Client: The target is a carboxypeptidase regulatory-like domain-containing protein from Actinomycetota, with this sequence: MKRFLPVLLLVPLLLAACGDDGSGADADSGVRGVVLLGPQCPVVQEASPCPDEPMPGVEVRALRDGSVVGRDRTDAVGRFEIALAPGTYVLQAIVGTDGPPPTAKPVNAIVLEGSFTDVTVPVDSGIR

The starting binder is a nanobody, numbered sequentially along the chain rather than by an antibody scheme: EVQLVESGGGLVQAGGSLRLSCVASGITISDNFLAWYRQPPGNERDWVATIFGKFLFYADSVKGRFTVSRDNAKNTLYLQMNSLEPEDTATYYCWDDDYDIWGQGTLVTVSS

In silico complex, binder last:
């Protein structure tokens, strides 16, 4: 459980002292989402039933200007959350080597002040 | 020292089965992407199968015949190979993604 010790209300006048250094340590902004593995069937079956599968245990990295500035590992239902300062980022799921499945392409994300950007990070199963 | 050691290769007739083992030492393999590759004589190393958590991935040429699995308590990766064909003849290698290391390989020869 997260604990906030309330310190209070000391001086609401000068909020300009907050640094925005792109690290996003306890920011109210960042990315959140799910890593999905798909397709799960080779098919063109109309009846529906082959949804993409959440992937637990996958590391997702957030990059800015080519450097890793945040990361998280997906939970038991394939979800992750990375606190980030406002800015533009590339998200990369780390899923082994290039070539054989599974593979993942980078995903661009824009983070706005005061919110988490919802993303889906696709991982290609190699099923065709 | 970090090491992967394959075993279980040998000579088998077409239609037969073998089980390969890859024992890791110096590392824990439980959370890694782990794979089997094979190198047929005179050819490049080809991907065979990958395991990550509950997820299994297979090359089309081995689907339905081969099964990759892991025993975390024994720190061991397995490849069960059924319905073997002469085209499965190769040296089989295991690979760990986190350490980017390979085993020494184990030779499988499938005779017709």
């Amino acid at each position: 459980m997260k604990r906030f010790l309330p310190v209070l209300l000391l001086v609401p006048l000068l909020l300009a002292a907050c640094g925005d250094d792109g690290s996003g340590a306890d920011a109210d902004s960042g990315v959140r989402g799910v890593v999905l593995l798909g397709p799960q069937c080779p098919v063109v079956q109309e009846a529906s039933p082959c949804p993409d599968e959440p992937m637990p245990g996958v590391e997702v990295r957030a990059l800015r200007d080519g450097s890793v500035v945040g990361r998280d590992r997906t939970d038991a239902v394939g979800r992750f959350e990375i606190a980030l300062a406002p800015g533009t980022y590339v998200l990369q799921a780390i899923v082994g080597t290039d070539g054989p499945p599974p593979t993942a392409k980078p995903v661009n994300a824009i983070v706005l002040e005061g919110s988490f950007t919802d993303v889906t990070v696709p991982v290609d199963s190699g099923i065709r | 020292e970090v090491q992967l050691v394959e075993s279980g290769g040998g000579l088998v007739q077409a239609g037969g089965s073998l089980r390969l083992s890859c024992v890791a030492s110096g590392i824990t393999i439980s959370d890694n992407f782990l794979a089997w590759y094979r190198q047929p004589p005179g050819n490049e190393r080809d991907w065979v199968a990958t395991i990550f958590g509950k997820f299994l991935f297979y090359a089309d040429s081995v689907k339905g015949r081969f099964t990759v699995s892991r025993d975390n308590a024994k720190n061991t990766l397995y490849l069960q190979m059924n319905s073997l064909e002469p085209e499965d003849t190769a040296t089989y290698y295991c690979w760990d993604d986190d350490y980017d290391i390979w085993g020494q390989g184990t030779l499988v020869t499938v005779s017709s």

How does it sit on the target?

Consultant: Every structure and binding effect I describe is computed, and nothing is measured. The nanobody covers a largely nonpolar patch made mostly of loops. Its CDR2 lays F52, F55 and F57 across a surface that includes target L37, M55, V58, P101 and P102, while binder K54 forms a salt bridge with target E53. F33 in CDR1 meets target V95 and P102, framework W47 rests against target P100 and P101, and W95 and D97 in CDR3 reach target T97 and G96 respectively.

Client: Call the best design so far the template. The first candidate has F33W, F55L, F57L and D97Y. Besides the F33 and D97 contacts, that involves F55, against target L37, E53, M55 and P56, and F57, against target L37, P101 and P102. Do these substitutions favour binding or disfavour it?

Consultant: They are predicted to disfavour it heavily, and the candidate cannot be placed reliably on the target. The leucines may cover too little surface, or the larger rings may crowd it, but no single substitution can be blamed.

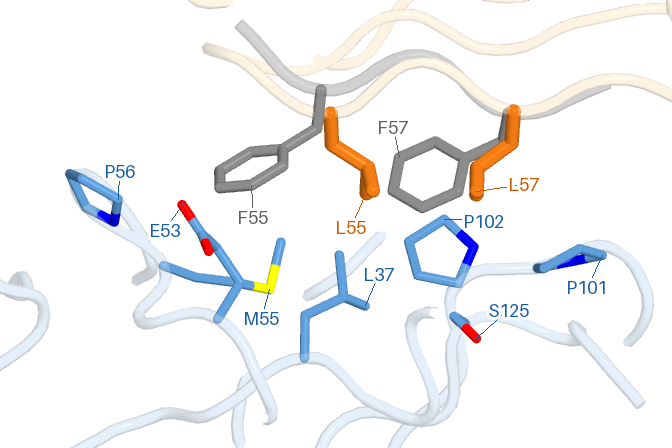
Binder F55L and F57L, overlaid on the template's pose near target L37, M55 and P102, with old side chains gray, new ones orange and target residues blue. Here and below, any dashes link polar atoms that lie close in one sampled model; a bond that most other predictions lack is treated as absent in the text.

Client: D31 in CDR1 has no lasting contact with the target. Does D31N weaken or strengthen the grip?

Consultant: It strengthens the predicted grip, so D31N joins the template. N31 makes no lasting contact either, so contacts don't explain the gain. Shedding a negative charge near an acidic target is one possibility.

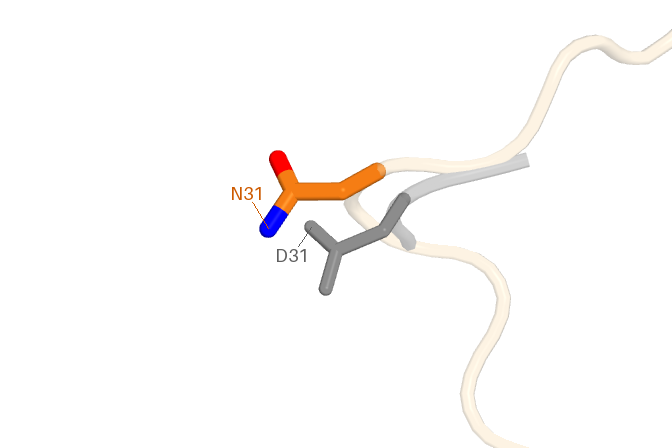
Binder D31N, with no target residue near enough to draw.

Client: Binder F33 lies against target V95 and P102. Does F33L push affinity up or down?

Consultant: Sharply down, by prediction, with no dependable binding arrangement. Leucine is still hydrophobic, but in this template it may not fill the space the ring occupies.

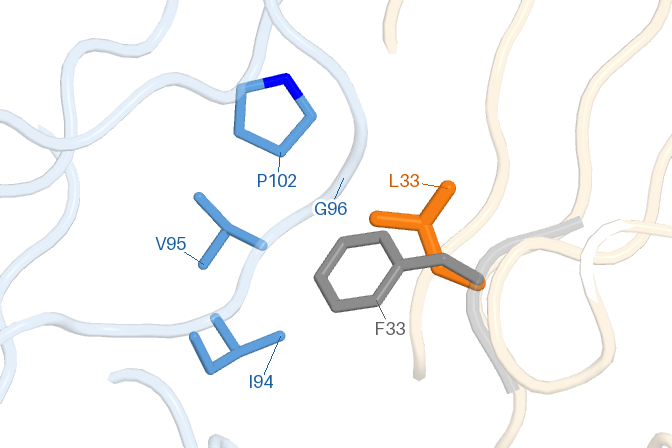
Binder F33L beside target V95, G96 and P102.

Client: Now pair that substitution with F57D, replacing a ring that here touches target L37, P101, P102 and S125. Is F33L with F57D an improvement or a regression over the template?

Consultant: A large predicted regression, and its placement is uncertain. Aspartate would plausibly pay dearly to shed water beside leucine and prolines, but F33L alone already does badly, so I can't separate the cost of F57D.

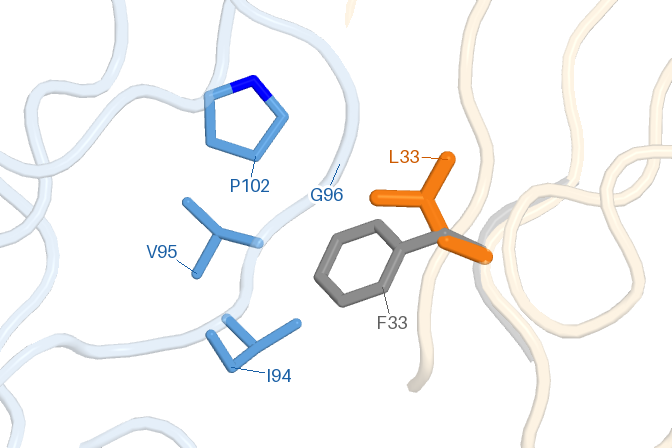
Binder F33L, overlaid on the template's pose near target V95, G96 and P102.

Client: Binder F52 contacts target M55, G57 and V58. If F52Y were made, would you call the result a stronger or weaker binder?

Consultant: Much weaker, as modelled, and no convincing complex emerges. The only addition is a hydroxyl, which suggests that the ring's tip has no spare room or no partner for a polar group.

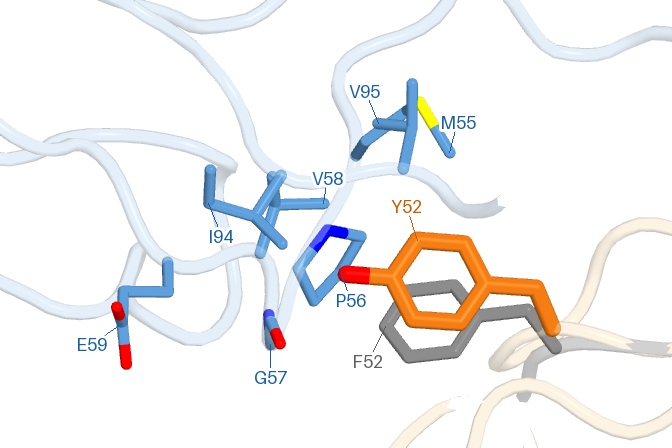
Binder F52Y, overlaid on the template's pose among target M55, G57, V58 and V95.

Client: Binder F57 sits by target L37 and the prolines, while D97 now only grazes target G96 and T97. Would F57Y with D97S hurt how the binder sticks?

Consultant: Yes, it's predicted to hurt badly, leaving no trustworthy fit. A hydroxyl may be unwelcome on this mostly nonpolar surface too, though the substitutions aren't separated here.

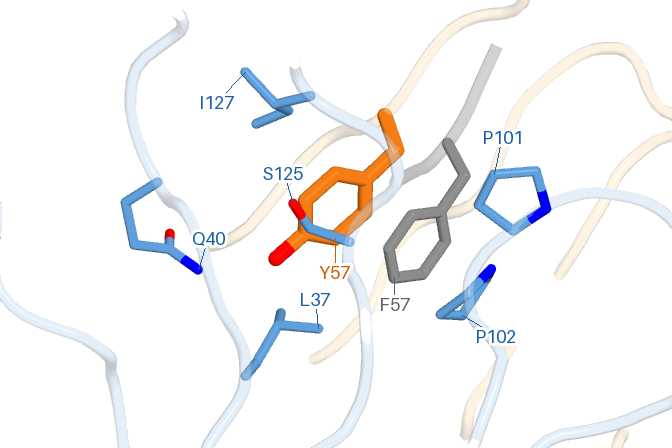
Binder F57Y near target L37, P101, P102 and S125.

Client: Consider F33L, L56T, W95N and D98E. F33 touches target V95 and P102, and W95 touches target T97; L56 in CDR2 and D98 in CDR3 have no persistent contacts. Does this set favour binding or disfavour it?

Consultant: It favours binding in the predictions, and all four substitutions enter the template. L33 lies against target V95 and G96, binder T56, N95 and E98 have no stable contacts, and binder F55 loses its contact with target P56. These contacts don't account for the gain. Since F33L alone fares so poorly, its effect appears to depend on the accompanying substitutions, though I can't say which.

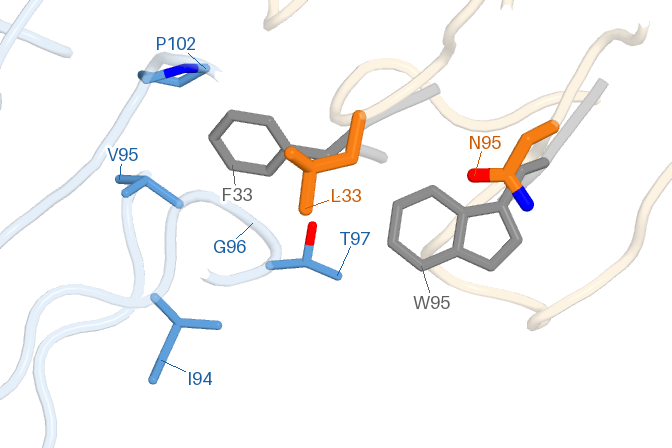
Binder F33L and W95N beside target V95, G96, T97 and P102.

Client: With L33 against target V95 and G96, and F57 still against target L37, P101, P102 and S125, is L33M with F57V an improvement or a regression?

Consultant: A severe regression is expected, with no clear seat on the target. Valine is probably too short to span the surface that phenylalanine covers, and the flexible methionine may also contribute.

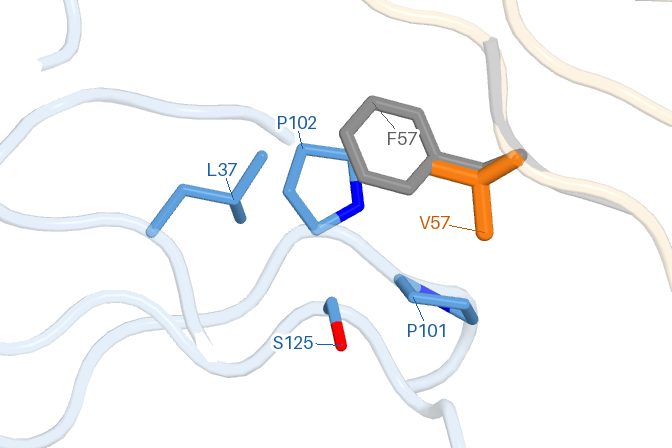
Binder F57V, overlaid on the template's pose by target L37, P101, P102 and S125.

Client: T50 in CDR2 just brushes target P101 and P102, and F52 now meets target M55, V58 and V95. Would T50I with F52S give a stronger or weaker binder?

Consultant: Far weaker, according to the prediction, which settles on no reliable arrangement. Small, polar serine would likely leave a gap among those hydrophobic side chains. The part played by T50I is unresolved.

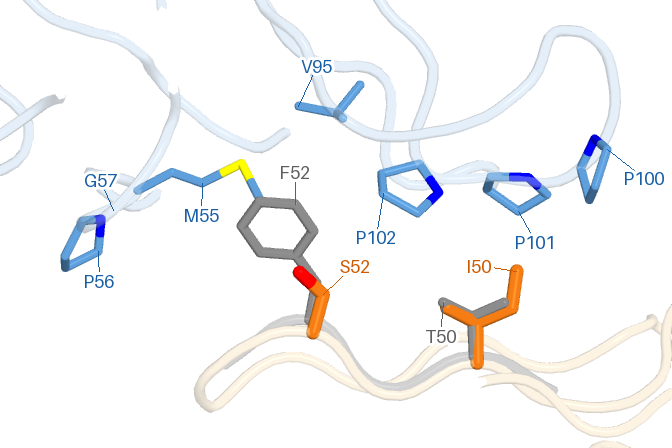
Binder F52S and T50I, overlaid on the template's pose near target M55, V95, P101 and P102.

Client: F52W keeps an aromatic side chain where F52 meets target M55, V58 and V95. Is it an improvement or a regression?

Consultant: A predicted regression, though milder than the other losses so far. W52 keeps those contacts and adds target P102, and binder D97 gains a hydrogen bond to target T97, but binder L33 loses target V95. The bulkier ring may displace its neighbour, so extra contacts need not mean a better fit.

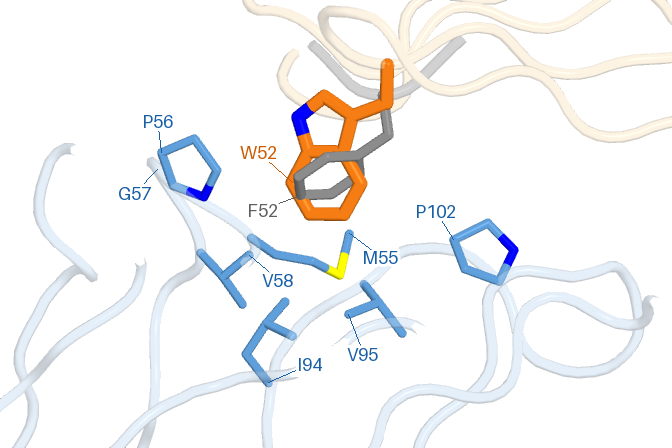
Binder F52W among target M55, V58, V95 and P102.

Client: N32 in CDR1 hydrogen-bonds to the backbone of target G57, and the CDR2 phenylalanines cover the patch around target L37, M55 and P102. With N32Y, F52L, F55M and F57L, would you call the binder stronger or weaker?

Consultant: Much weaker in the computed result, with no credible docking position. The CDR2 replacements are all hydrophobic, which hints that ring shape matters as well, but losing the asparagine could also be responsible.

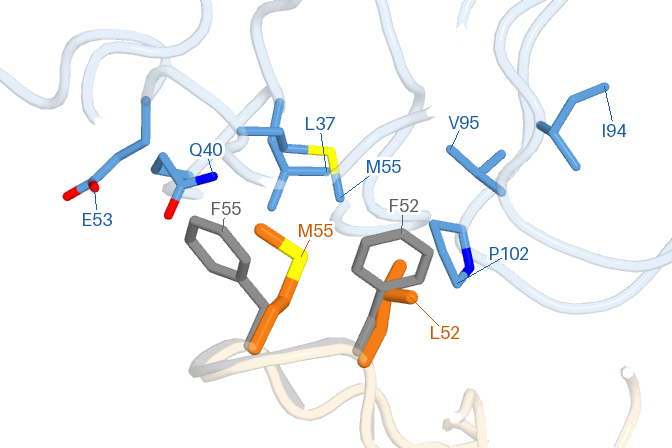
Binder F52L and F55M, overlaid on the template's pose near target L37, E53, M55 and V95.

Client: Binder L33 rests against target V95 and G96. Would L33D hurt how it sticks?

Consultant: Yes, it's predicted to hurt greatly, and the complex becomes uncertain. The likely reason is that a carboxylate loses its surrounding water beside valine without gaining a positive partner.

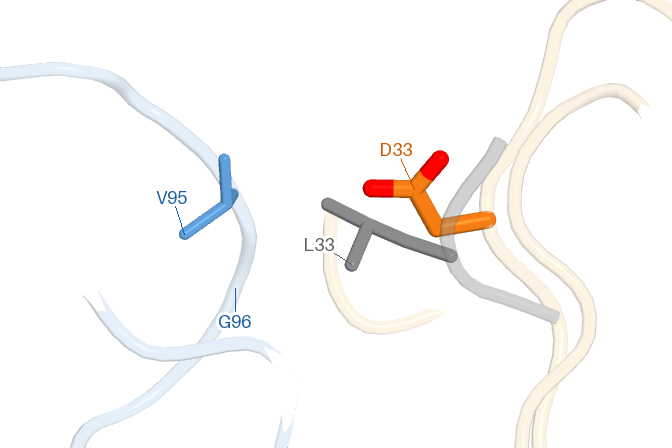
Binder L33D, overlaid on the template's pose beside target V95 and G96.

Client: Return to binder T50, at the edge of target P101 and P102, and F52, against target M55, V58 and V95. Does T50V with F52I favour binding or disfavour it?

Consultant: It strongly disfavours modelled binding, and no placement is dependable. Isoleucine branches close to the backbone and probably cannot reproduce a flat ring's reach, although T50V may share the blame.

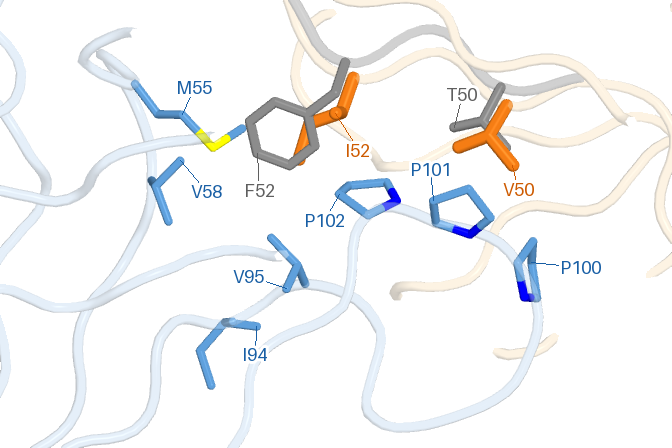
Binder F52I and T50V near target M55, V58, V95 and P101.

Client: Binder N32 bonds to the backbone of target G57, and L33 touches target V95 and G96. Does N32G with L33D weaken or strengthen the grip?

Consultant: It greatly weakens the predicted grip, leaving no well-defined complex. Glycine has no side chain for hydrogen bonding and may loosen the loop, but L33D alone does very poorly, so all I can say is that N32G doesn't rescue it.

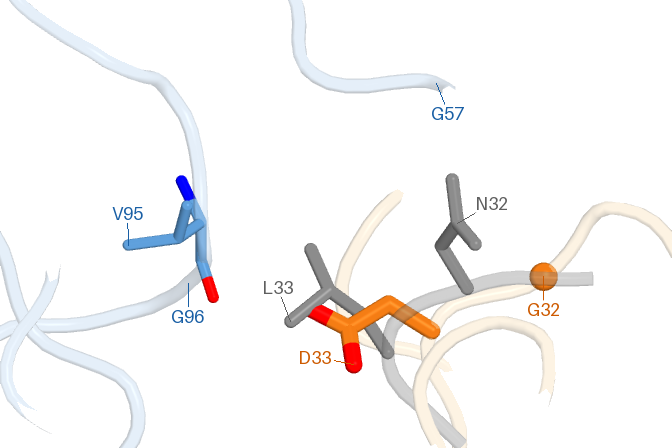
Binder L33D and N32G, overlaid on the template's pose by target G57, V95 and G96.

Client: Does L33I, at that same contact with target V95 and G96, push affinity up or down?

Consultant: Neither direction, it seems from the prediction, so the template keeps L33. I33 touches the same residues, while binder D97 gains contact with target G96 and a hydrogen bond to target T97, without evident benefit. The site appears to accept either branched hydrophobe of this size.

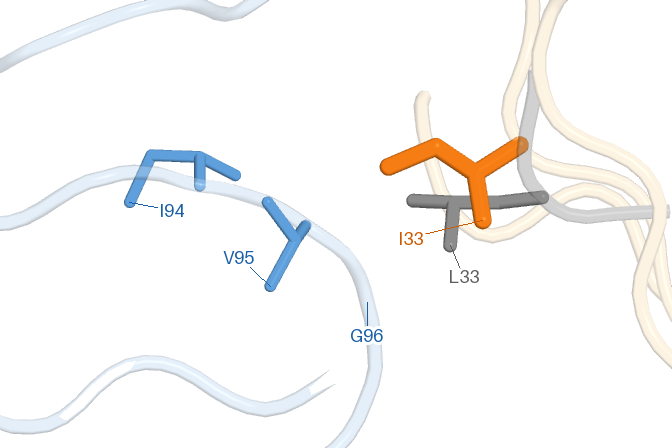
Binder L33I beside target I94, V95 and G96.

Client: Binder F55 lies across target L37, E53 and M55. Is F55L alone an improvement or a regression?

Consultant: A large computed regression, with no secure position on the target. As this is the only substitution, it suggests that hydrophobicity isn't enough here and that the broad aromatic face matters.

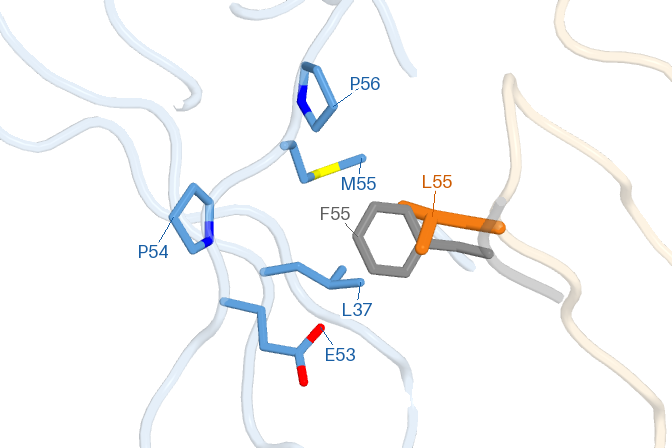
Binder F55L near target L37, E53 and M55.

Client: Binder N95 has no lasting contact, and D97 only skims target G96 and T97. If N95W and D97S were made, would the binder be stronger or weaker?

Consultant: Stronger, as predicted, and both enter the template. The restored W95 lies against target T97, while S97 makes no persistent contact. Regained packing, less negative charge near an acidic target, or both could explain it. D97S being acceptable here also points to F57Y as the trouble in their earlier pairing, though the template differs.

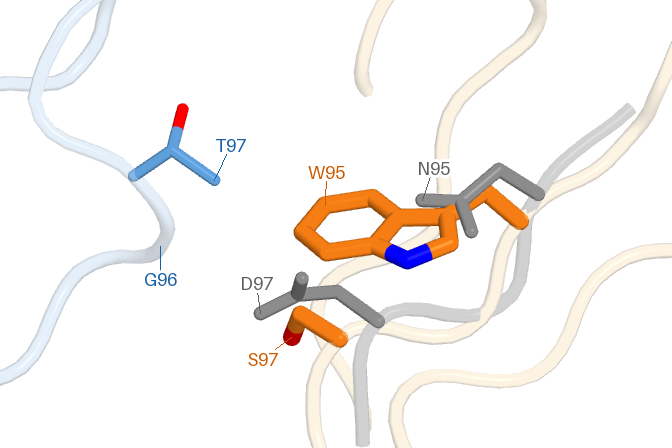
Binder D97S and N95W beside target G96 and T97.

Client: Which design is best overall?

Consultant: That latest candidate, with this sequence: EVQLVESGGGLVQAGGSLRLSCVASGITISNNLLAWYRQPPGNERDWVATIFGKFTFYADSVKGRFTVSRDNAKNTLYLQMNSLEPEDTATYYCWDSEYDIWGQGTLVTVSS

It carries D31N, F33L, L56T, D97S and D98E, with position 95 back to tryptophan. Its predicted binding is far better than the starting design's, although confidence in the modelled interface is only moderate.

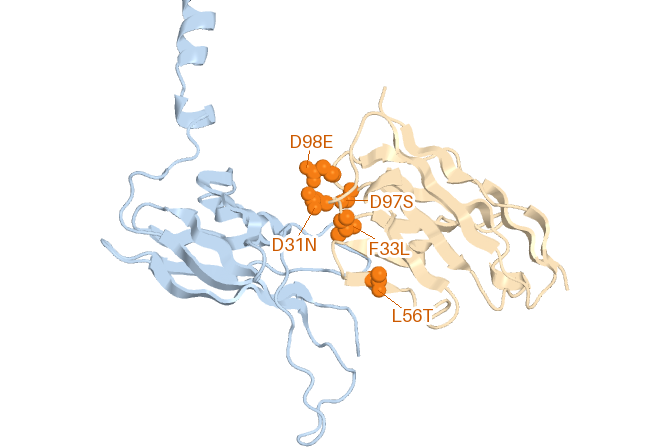
The whole final complex, with the target pale blue, the binder pale orange and side chains that differ from the start as orange spheres.

Client: So what does this target want from a binder?

Consultant: The predictions favour phenylalanines in CDR2: F52 against target M55 and V58, F55 against target L37, E53 and M55, and F57 against target L37, P101, P102 and S125. Single substitutions support this at 52 and 55, whereas 57 only ever changes alongside other positions. Binder position 33, finally against target V95 and P102, suits a hydrophobe whose best size depends on context: phenylalanine in the early template, leucine or isoleucine later.

Around that core, the best design keeps W95 against target T97, W47 against target P100 and P101, and the salt bridge from K54 to target E53, though no candidate tests W47 or K54. Removing binder aspartates at the margins accompanies gains, for uncertain reasons. The predictions argue against aspartate at 33, a hydroxyl or larger ring at 52, and trading the CDR2 rings for smaller side chains, even hydrophobic ones.